# Side-chain changes in a nanobody against a Streptomyces CATRA-associated protein

A binder at this site must cover greasy side chains while accommodating the charged ones beside them, on a surface built from helices and loops. The target is a CATRA-Associated Small Protein domain-containing protein from Streptomyces, possibly a single domain of it, and the binder is a nanobody.

Target sequence: MNDDRWARAAEDALTVLELLPDMEATPQEWARVEQLLATAVETAADRRDAEALTAAIREVKDLTGAYHGPARLPEQPPQPPGPPVLDRIPKLVQKIGRLLPGSDA

Starting nanobody: QVQLQESGGGLVQAGGSLRLSCAASGTPVSKHFMGWYRQAPGKEREFVATILKLGLTVYADSVKGRFTISRDNAKNTVYLQMNSLKPEDTAVYYCAVIDFSDGALAYWGQGTQVTVSS

The two are predicted to dock like this:
């Protein structure tokens, strides 16, 4: 049971992480995404906490997906992610997939 | 039934290059998390590289910048380009399908030997 929930959460997270380099968001949204990846996503991955991972990834999707519509100007234009987000993606993929030796205790 | 066949290994001097191939049958490589692992004598099998379903690549720190994983969906084949080879890269290299739910390898081939001499 826990393995099924973790498997679904992990696959969803990997899909979102794969898409991030091709997405656009405002600089403020990217700063929040980086914070989520560094804290909530990484912690959920460390603990293999499927519900926490799902919640954190949903917030990342909300920040980077969705039509924003004609928002108030003069907001900064959306842009691709910078190194703080891009550099975290491979580490999170390895952690979520347990691709490297590490402590599970 | 899924089958994976590695090829392209051999003996090479340090600083040299090799390209490994993994021909898959029974399933499209694009539908899986495909990866390369390696195992040196007396050591545990270790992760080398993976390519995710949409093409994102991830590498072990020890090979980053030197190795490149890629795939050709039309040929149903995954590649590992290995440049700037070191004696520490000597191992049997395995192509695998990764089950990310627990890091297990769902399928893997028989492996191909890579030997890097100093």
């Amino acid at each position: 049971m826990n393995d099924d929930r973790w498997a679904r959460a992990a696959e969803d997270a990997l899909t979102v992480l794969e898409l991030l380099p091709d997405m656009e968001a405002t600089p403020q949204e990217w700063a929040r995404v980086e914070q989520l990846l560094a804290t909530a996503v990484e912690t959920a991955a460390d603990r293999r906490d499927a519900e926490a991972l799902t919640a954190a990834i949903r917030e990342v999707k909300d920040l980077t997906g969705a039509y924003h519509g004609p928002a108030r100007l003069p907001e900064q234009p959306p842009q691709p992610p910078g190194p703080p987000v891009l550099d975290r993606i491979p580490k999170l993929v390895q952690k979520i997939g347990r691709l490297l030796p590490g402590s599970d205790a | 039934q899924v089958q994976l066949q590695e090829s392209g290994g051999g003996l090479v001097q340090a600083g040299g290059s090799l390209r490994l191939s993994c021909a898959a049958s029974g399933t499209p490589v694009s539908k899986h998390f495909m990866g390369w692992y390696r195992q040196a004598p007396g050591k545990e099998r270790e992760f080398v590289a993976t390519i995710l379903k949409l093409g994102l690549t991830v590498y072990a720190d020890s090979v980053k910048g030197r190795f490149t994983i890629s795939r050709d969906n039309a040929k149903n084949t995954v590649y590992l380009q290995m440049n700037s080879l070191k004696p520490e890269d000597t191992a049997v290299y395995y192509c695998a399908v990764i089950d990310f739910s627990d890091g297990a390898l769902a399928y893997w081939g028989q492996g191909t030997q890579v030997t890097v001499s100093s």

Every structure and binding outcome here is computed, and none is measured. Residues are numbered sequentially along each chain, without an antibody numbering scheme. Each mutant is built on the running best, initially the starting nanobody, and compared with it.

## Leucine 52 to isoleucine

Changing leucine 52 to isoleucine puts the mutant far behind in the prediction. In CDR2, Leu52 rests against the target's Leu14, Glu18 and Val93. Its isomer yields no reliable binding arrangement, suggesting that branching nearer the backbone spoils the fit.

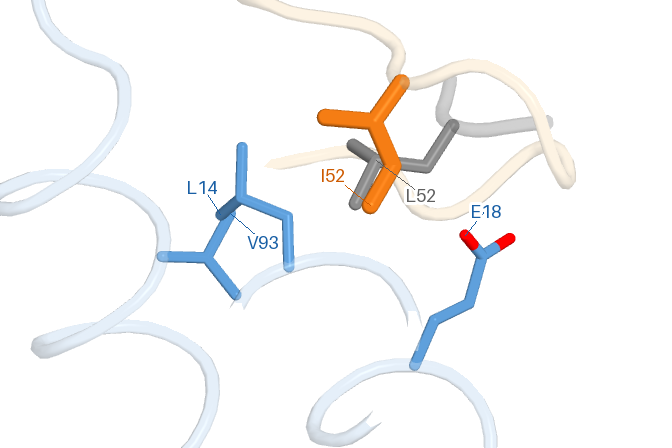
Leucine 52 (gray) to isoleucine (orange), with the target's Leu14, Glu18 and Val93 (blue). In every panel, a dashed line is a polar contact in that particular model; only those that persist from model to model count as bonds in the text.

## Leucine 54 to alanine

Leucine 54 to alanine, in CDR2, comes out about level. The pose shifts and contact with the target's Leu19 disappears, but the backbone hydrogen bond to its Glu18 survives. The large side chain appears dispensable.

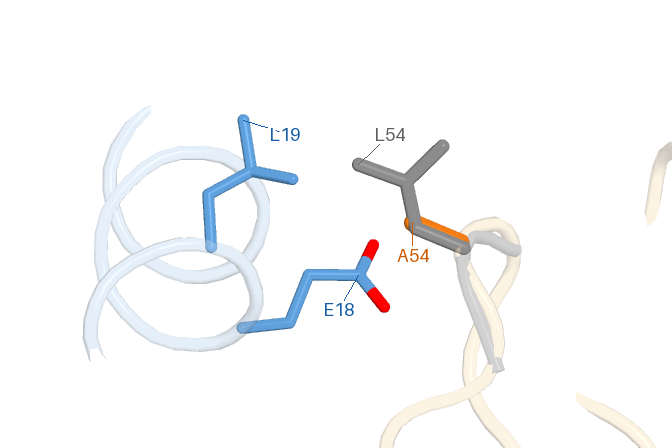
Leucine 54 to alanine, beside the target's Glu18 and Leu19.

## Leucine 52 to phenylalanine

With leucine 52 changed to phenylalanine, the mutant falls far behind in the prediction. No dependable complex emerges, perhaps because a rigid ring cannot occupy leucine's space between the target's Leu14 and Val93.

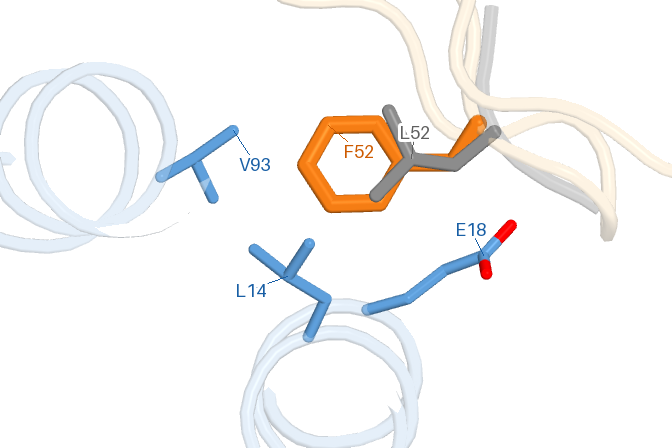
Leucine 52 to phenylalanine, near the target's Leu14, Glu18 and Val93.

## Leucine 52 to proline

Mutating leucine 52 to proline also comes out far behind, and the docking is uncertain. Proline has less reach and constrains the backbone, so it probably cannot reproduce leucine's packing.

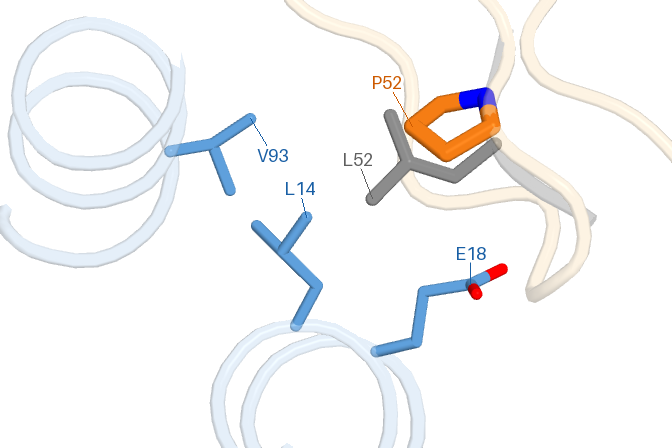
Leucine 52 to proline, overlaid on the earlier pose with the target's Leu14, Glu18 and Val93.

## Leucine 52 to arginine

The leucine 52 to arginine mutant lands far behind in the prediction, with no trustworthy pose. Arginine could in principle pair with the target's Glu18, but a long, charged chain seems ill suited to the neighboring hydrocarbon.

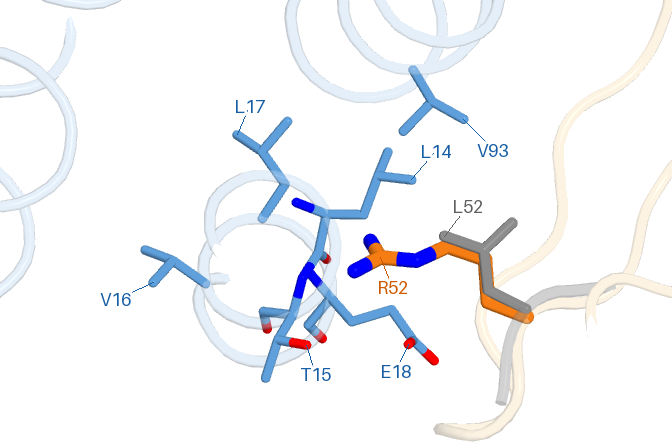
Leucine 52 to arginine, overlaid on the earlier pose with the target's Leu14 through Glu18 and Val93.

## Leucine 52 to aspartate

Leucine 52 to aspartate finishes far behind, again without a credible placement. In leucine's position, a carboxylate would plausibly be shielded from water and repelled by the target's Glu18.

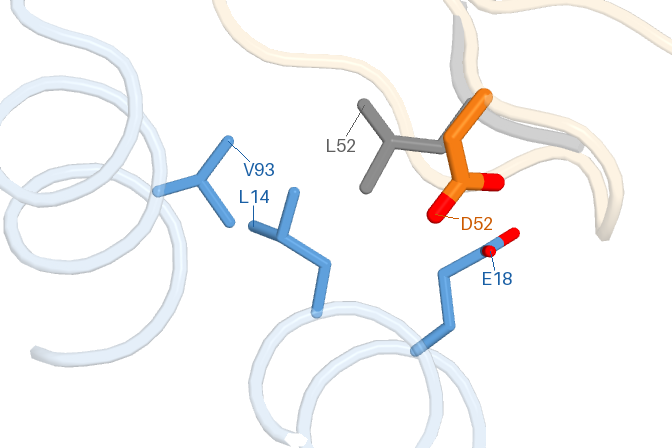
Leucine 52 to aspartate, overlaid on the earlier pose with the target's Leu14, Glu18 and Val93.

## Lysine 53 to asparagine

Replacing lysine 53 with asparagine leaves the mutant behind in the prediction. In CDR2, Lys53 forms a salt bridge with the target's Glu11, whereas the short, neutral asparagine only grazes Glu18 and the pose shifts. The lost charge pair is a likely cause.

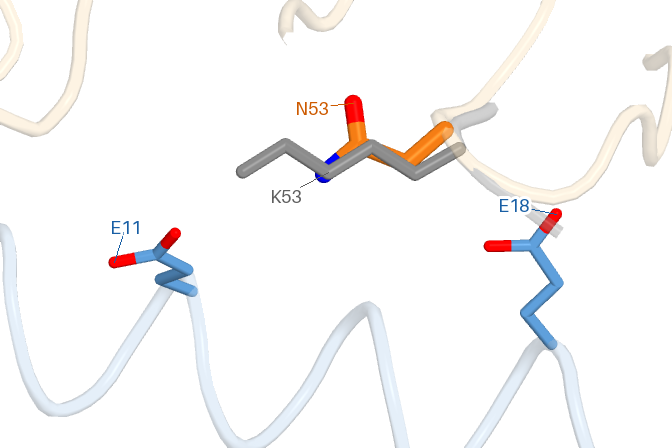
Lysine 53 to asparagine, with the target's Glu11 and Glu18.

## Leucine 56 to isoleucine

Leucine 56 to isoleucine, also in CDR2, comes out behind. Both residues lie against the target's Glu18 and bond to it through the backbone. The nanobody adopts a different pose, but these local contacts do not explain the setback.

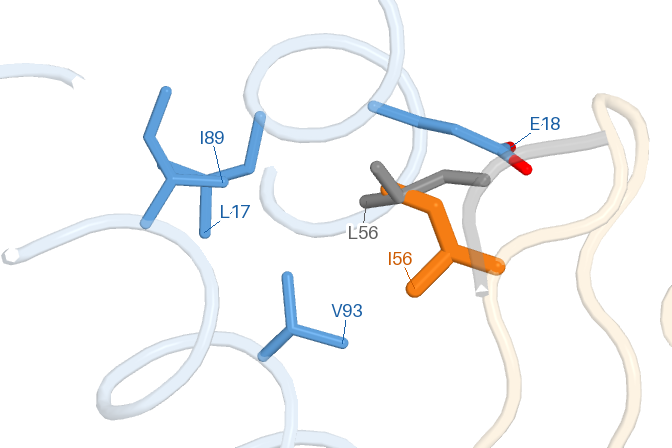
Leucine 56 to isoleucine, among the target's Leu17, Glu18, Ile89 and Val93.

## Valine 58 to leucine

The prediction places valine 58 to leucine behind the running best. Val58, in CDR2, nestles against the target's Pro90, Val93 and Gln94. Leucine loses Pro90, and the binder's Phe47 leaves Gln94 as the pose shifts, suggesting that extra length displaces the nanobody.

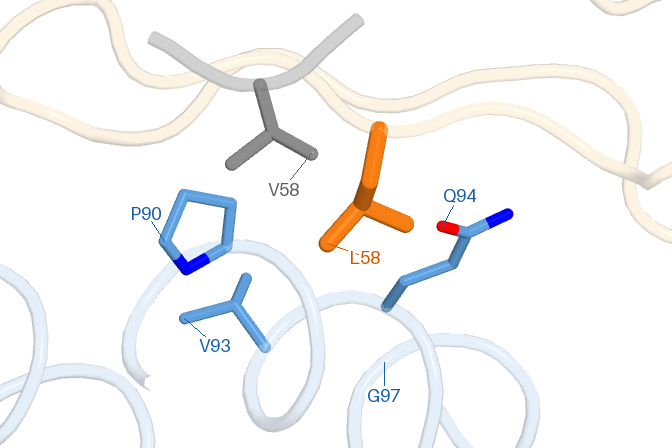
Valine 58 to leucine, with the target's Pro90, Val93, Gln94 and Gly97.

## Phenylalanine 33 to methionine

Phenylalanine 33 to methionine comes out ahead in the prediction and joins the running best. This CDR1 position trades the target's Leu14 for its Leu99, which the binder's Thr50 now also touches. The binder's Phe100 gains the target's Ala7 and Glu11, although neighboring Ser101 loses its hold on Ala7 and Arg48. A flexible chain may let the surrounding groups settle more closely.

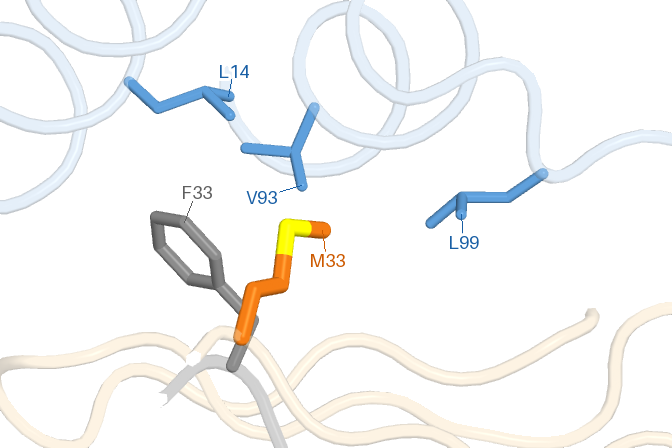
Phenylalanine 33 to methionine, near the target's Leu14, Val93 and Leu99.

## Phenylalanine 100 to isoleucine

Changing phenylalanine 100 to isoleucine sets the mutant behind. The CDR3 ring spans the target's Ala7, Ala10, Glu11, Leu14 and Gly97. In a shifted pose, isoleucine meets only Arg8 and Glu11, and a new backbone hydrogen bond to Glu11 apparently cannot replace the broad nonpolar cover.

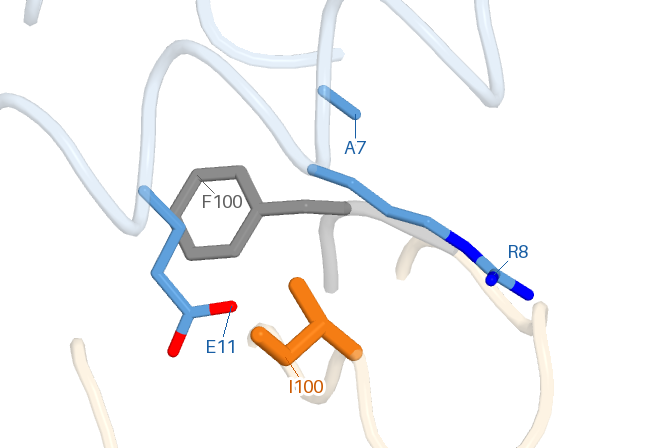
Phenylalanine 100 to isoleucine, with the old binder overlaid on the new pose by the target's Ala7, Arg8 and Glu11.

## Leucine 105 to arginine

Leucine 105 to arginine moves ahead in the prediction and is carried forward. This CDR3 leucine has no lasting target contact, while arginine reaches the target's terminal Ala105. The pose shifts, and the target's Leu99 passes from the binder's Met33, Phe47 and Thr50 to its Tyr37 and Ala106. The gain may reflect this repacking, since arginine makes no salt bridge.

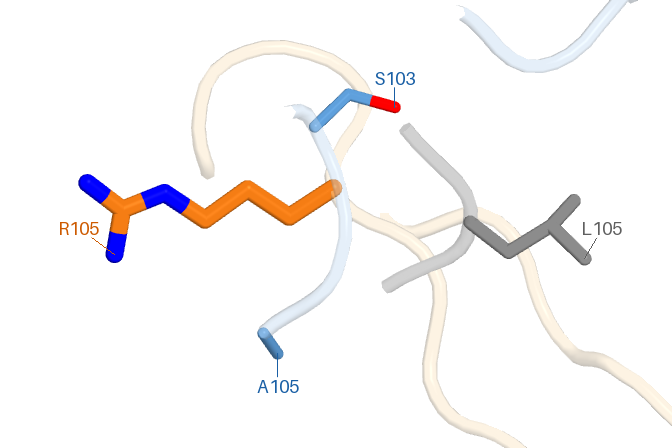
Leucine 105 to arginine, with the old binder overlaid on the new pose by the target's Ser103 and Ala105.

## Leucine 52 to isoleucine, with Met33 and Arg105

On this background, leucine 52 to isoleucine again comes out far behind. Isoleucine keeps leucine's contacts with the target's Glu18 and Val93, so contacts alone do not account for the drop.

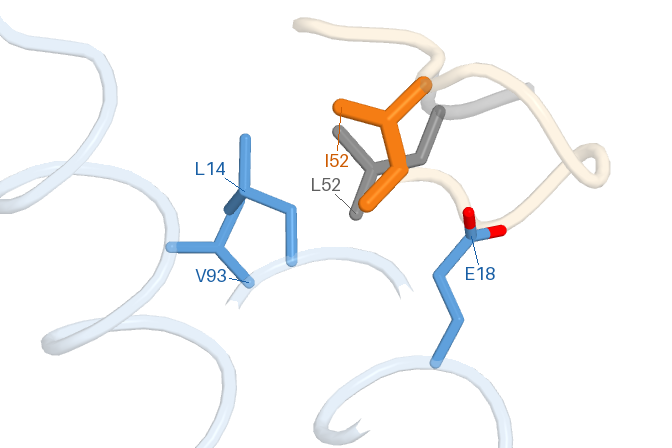
Leucine 52 to isoleucine, beside the target's Leu14, Glu18 and Val93.

## Tyrosine 59 to lysine

Tyrosine 59 to lysine runs about even in the prediction and is not retained. Either CDR2 residue merely brushes the target's Gln94, consistent with a side chain that contributes little.

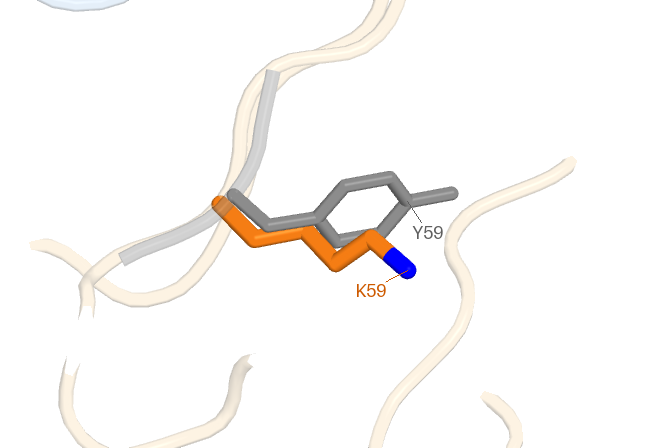
Tyrosine 59 to lysine, with no target residue near enough to draw.

## Alanine 104 to isoleucine

The alanine 104 to isoleucine mutant comes out ahead and becomes the running best. In CDR3, alanine only skims the target's Ala7 and Ser103, whereas isoleucine presses against Trp6 and Ala7, probably burying more nonpolar surface. The binder's Tyr59 and Gly103 gain backbone hydrogen bonds to the target's Gln94 and Asp4, respectively, although the binder's Asp102 now sits near the like charge of Asp4.

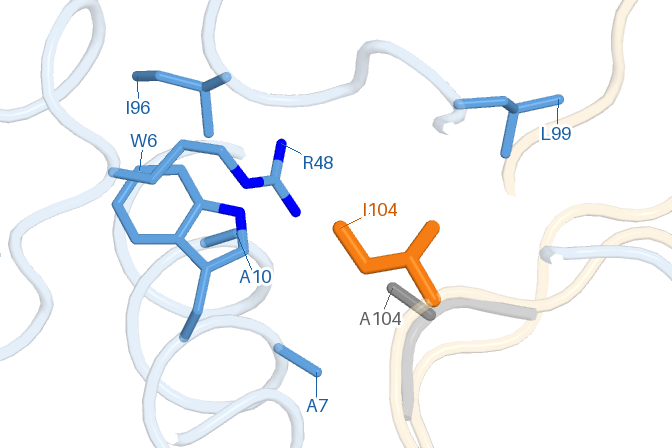
Alanine 104 to isoleucine, among the target's Trp6, Ala7, Ala10, Arg48, Ile96 and Leu99.

## Alanine 106 to serine

Alanine 106 to serine drops far behind in the prediction. Ala106, in CDR3, touches the target's Leu99 and pairs backbone to backbone with its Ser103 and Ala105. Serine loses these contacts and scarcely reaches the target's Asp104, while the binder's Tyr37 leaves Leu99 in a shifted pose. A hydroxyl may be unwelcome against that leucine.

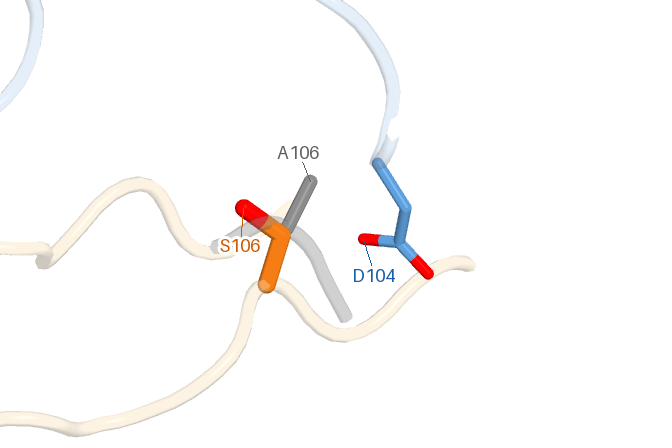
Alanine 106 to serine, with the old binder overlaid on the new pose by the target's Asp104.

## Tyrosine 107 to lysine

Mutating tyrosine 107 to lysine, in CDR3, comes out roughly level and is not kept. Contact with the target's Ala105 disappears, as does the backbone pairing of the binder's Ala106. The binder's Ile104 gains the target's Gly97 and Leu99 and a backbone bond to its Leu100, which may compensate.

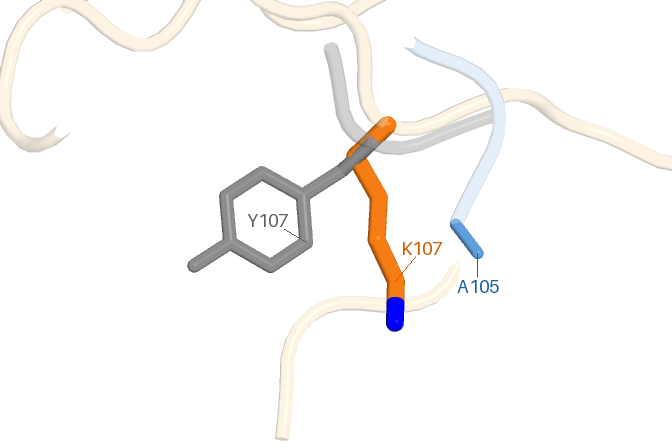
Tyrosine 107 to lysine, beside the target's Ala105.

## Leucine 52 to phenylalanine, with Met33, Ile104 and Arg105

Leucine 52 to phenylalanine once more comes out far behind in the prediction. Leucine's packing against the target's Leu14, Glu18 and Val93 gives way to an unresolved docking, so the retained mutations do not appear to make room for a ring.

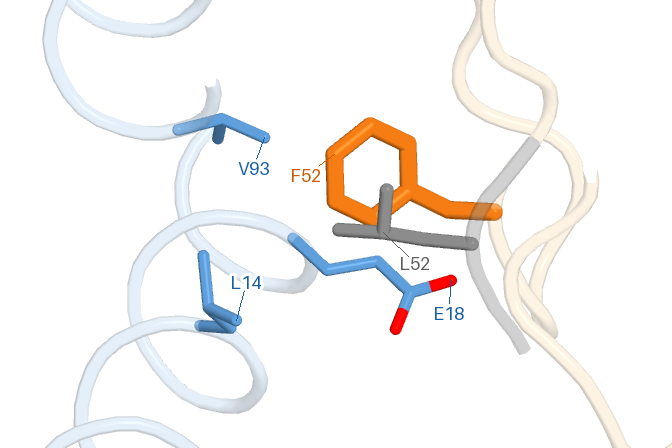
Leucine 52 to phenylalanine, with the target's Leu14, Glu18 and Val93.

## What the target asks of a binder

The best design overall combines phenylalanine 33 to methionine, leucine 105 to arginine and alanine 104 to isoleucine. It comes out far ahead of the start in the prediction, with a confidently modelled interface.

Final nanobody: QVQLQESGGGLVQAGGSLRLSCAASGTPVSKHMMGWYRQAPGKEREFVATILKLGLTVYADSVKGRFTISRDNAKNTVYLQMNSLKPEDTAVYYCAVIDFSDGIRAYWGQGTQVTVSS

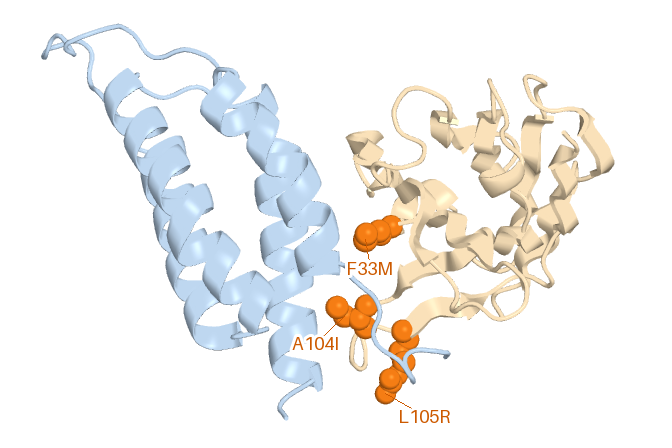
The final complex, with the target pale blue, the nanobody pale orange and the mutated side chains as orange spheres.

In the binder's CDR2, the predictions favor leucine at 52 against the target's Leu14, Glu18 and Val93, a positive Lys53 opposite Glu11, and a compact Val58 by Pro90. Binder residues 54 to 56 hold the target's Glu18 through their backbone, with leucine preferred over isoleucine at 56.

In CDR3, they favor an aromatic Phe100 over the target's Leu14, a hydrophobic Ile104 against Trp6 and Ala7, a long, polar Arg105 by the target's tail, and a small, nonpolar Ala106 at Leu99. Methionine is preferred over phenylalanine at binder position 33, though it has no steady contact in the final complex.

Binder positions 54, 59 and 107 tolerate the substitutions tried. The predictions weigh against removing the charge at 53, lengthening 58 or losing the ring at 100, and most heavily against a hydroxyl at 106 or any tested replacement of Leu52.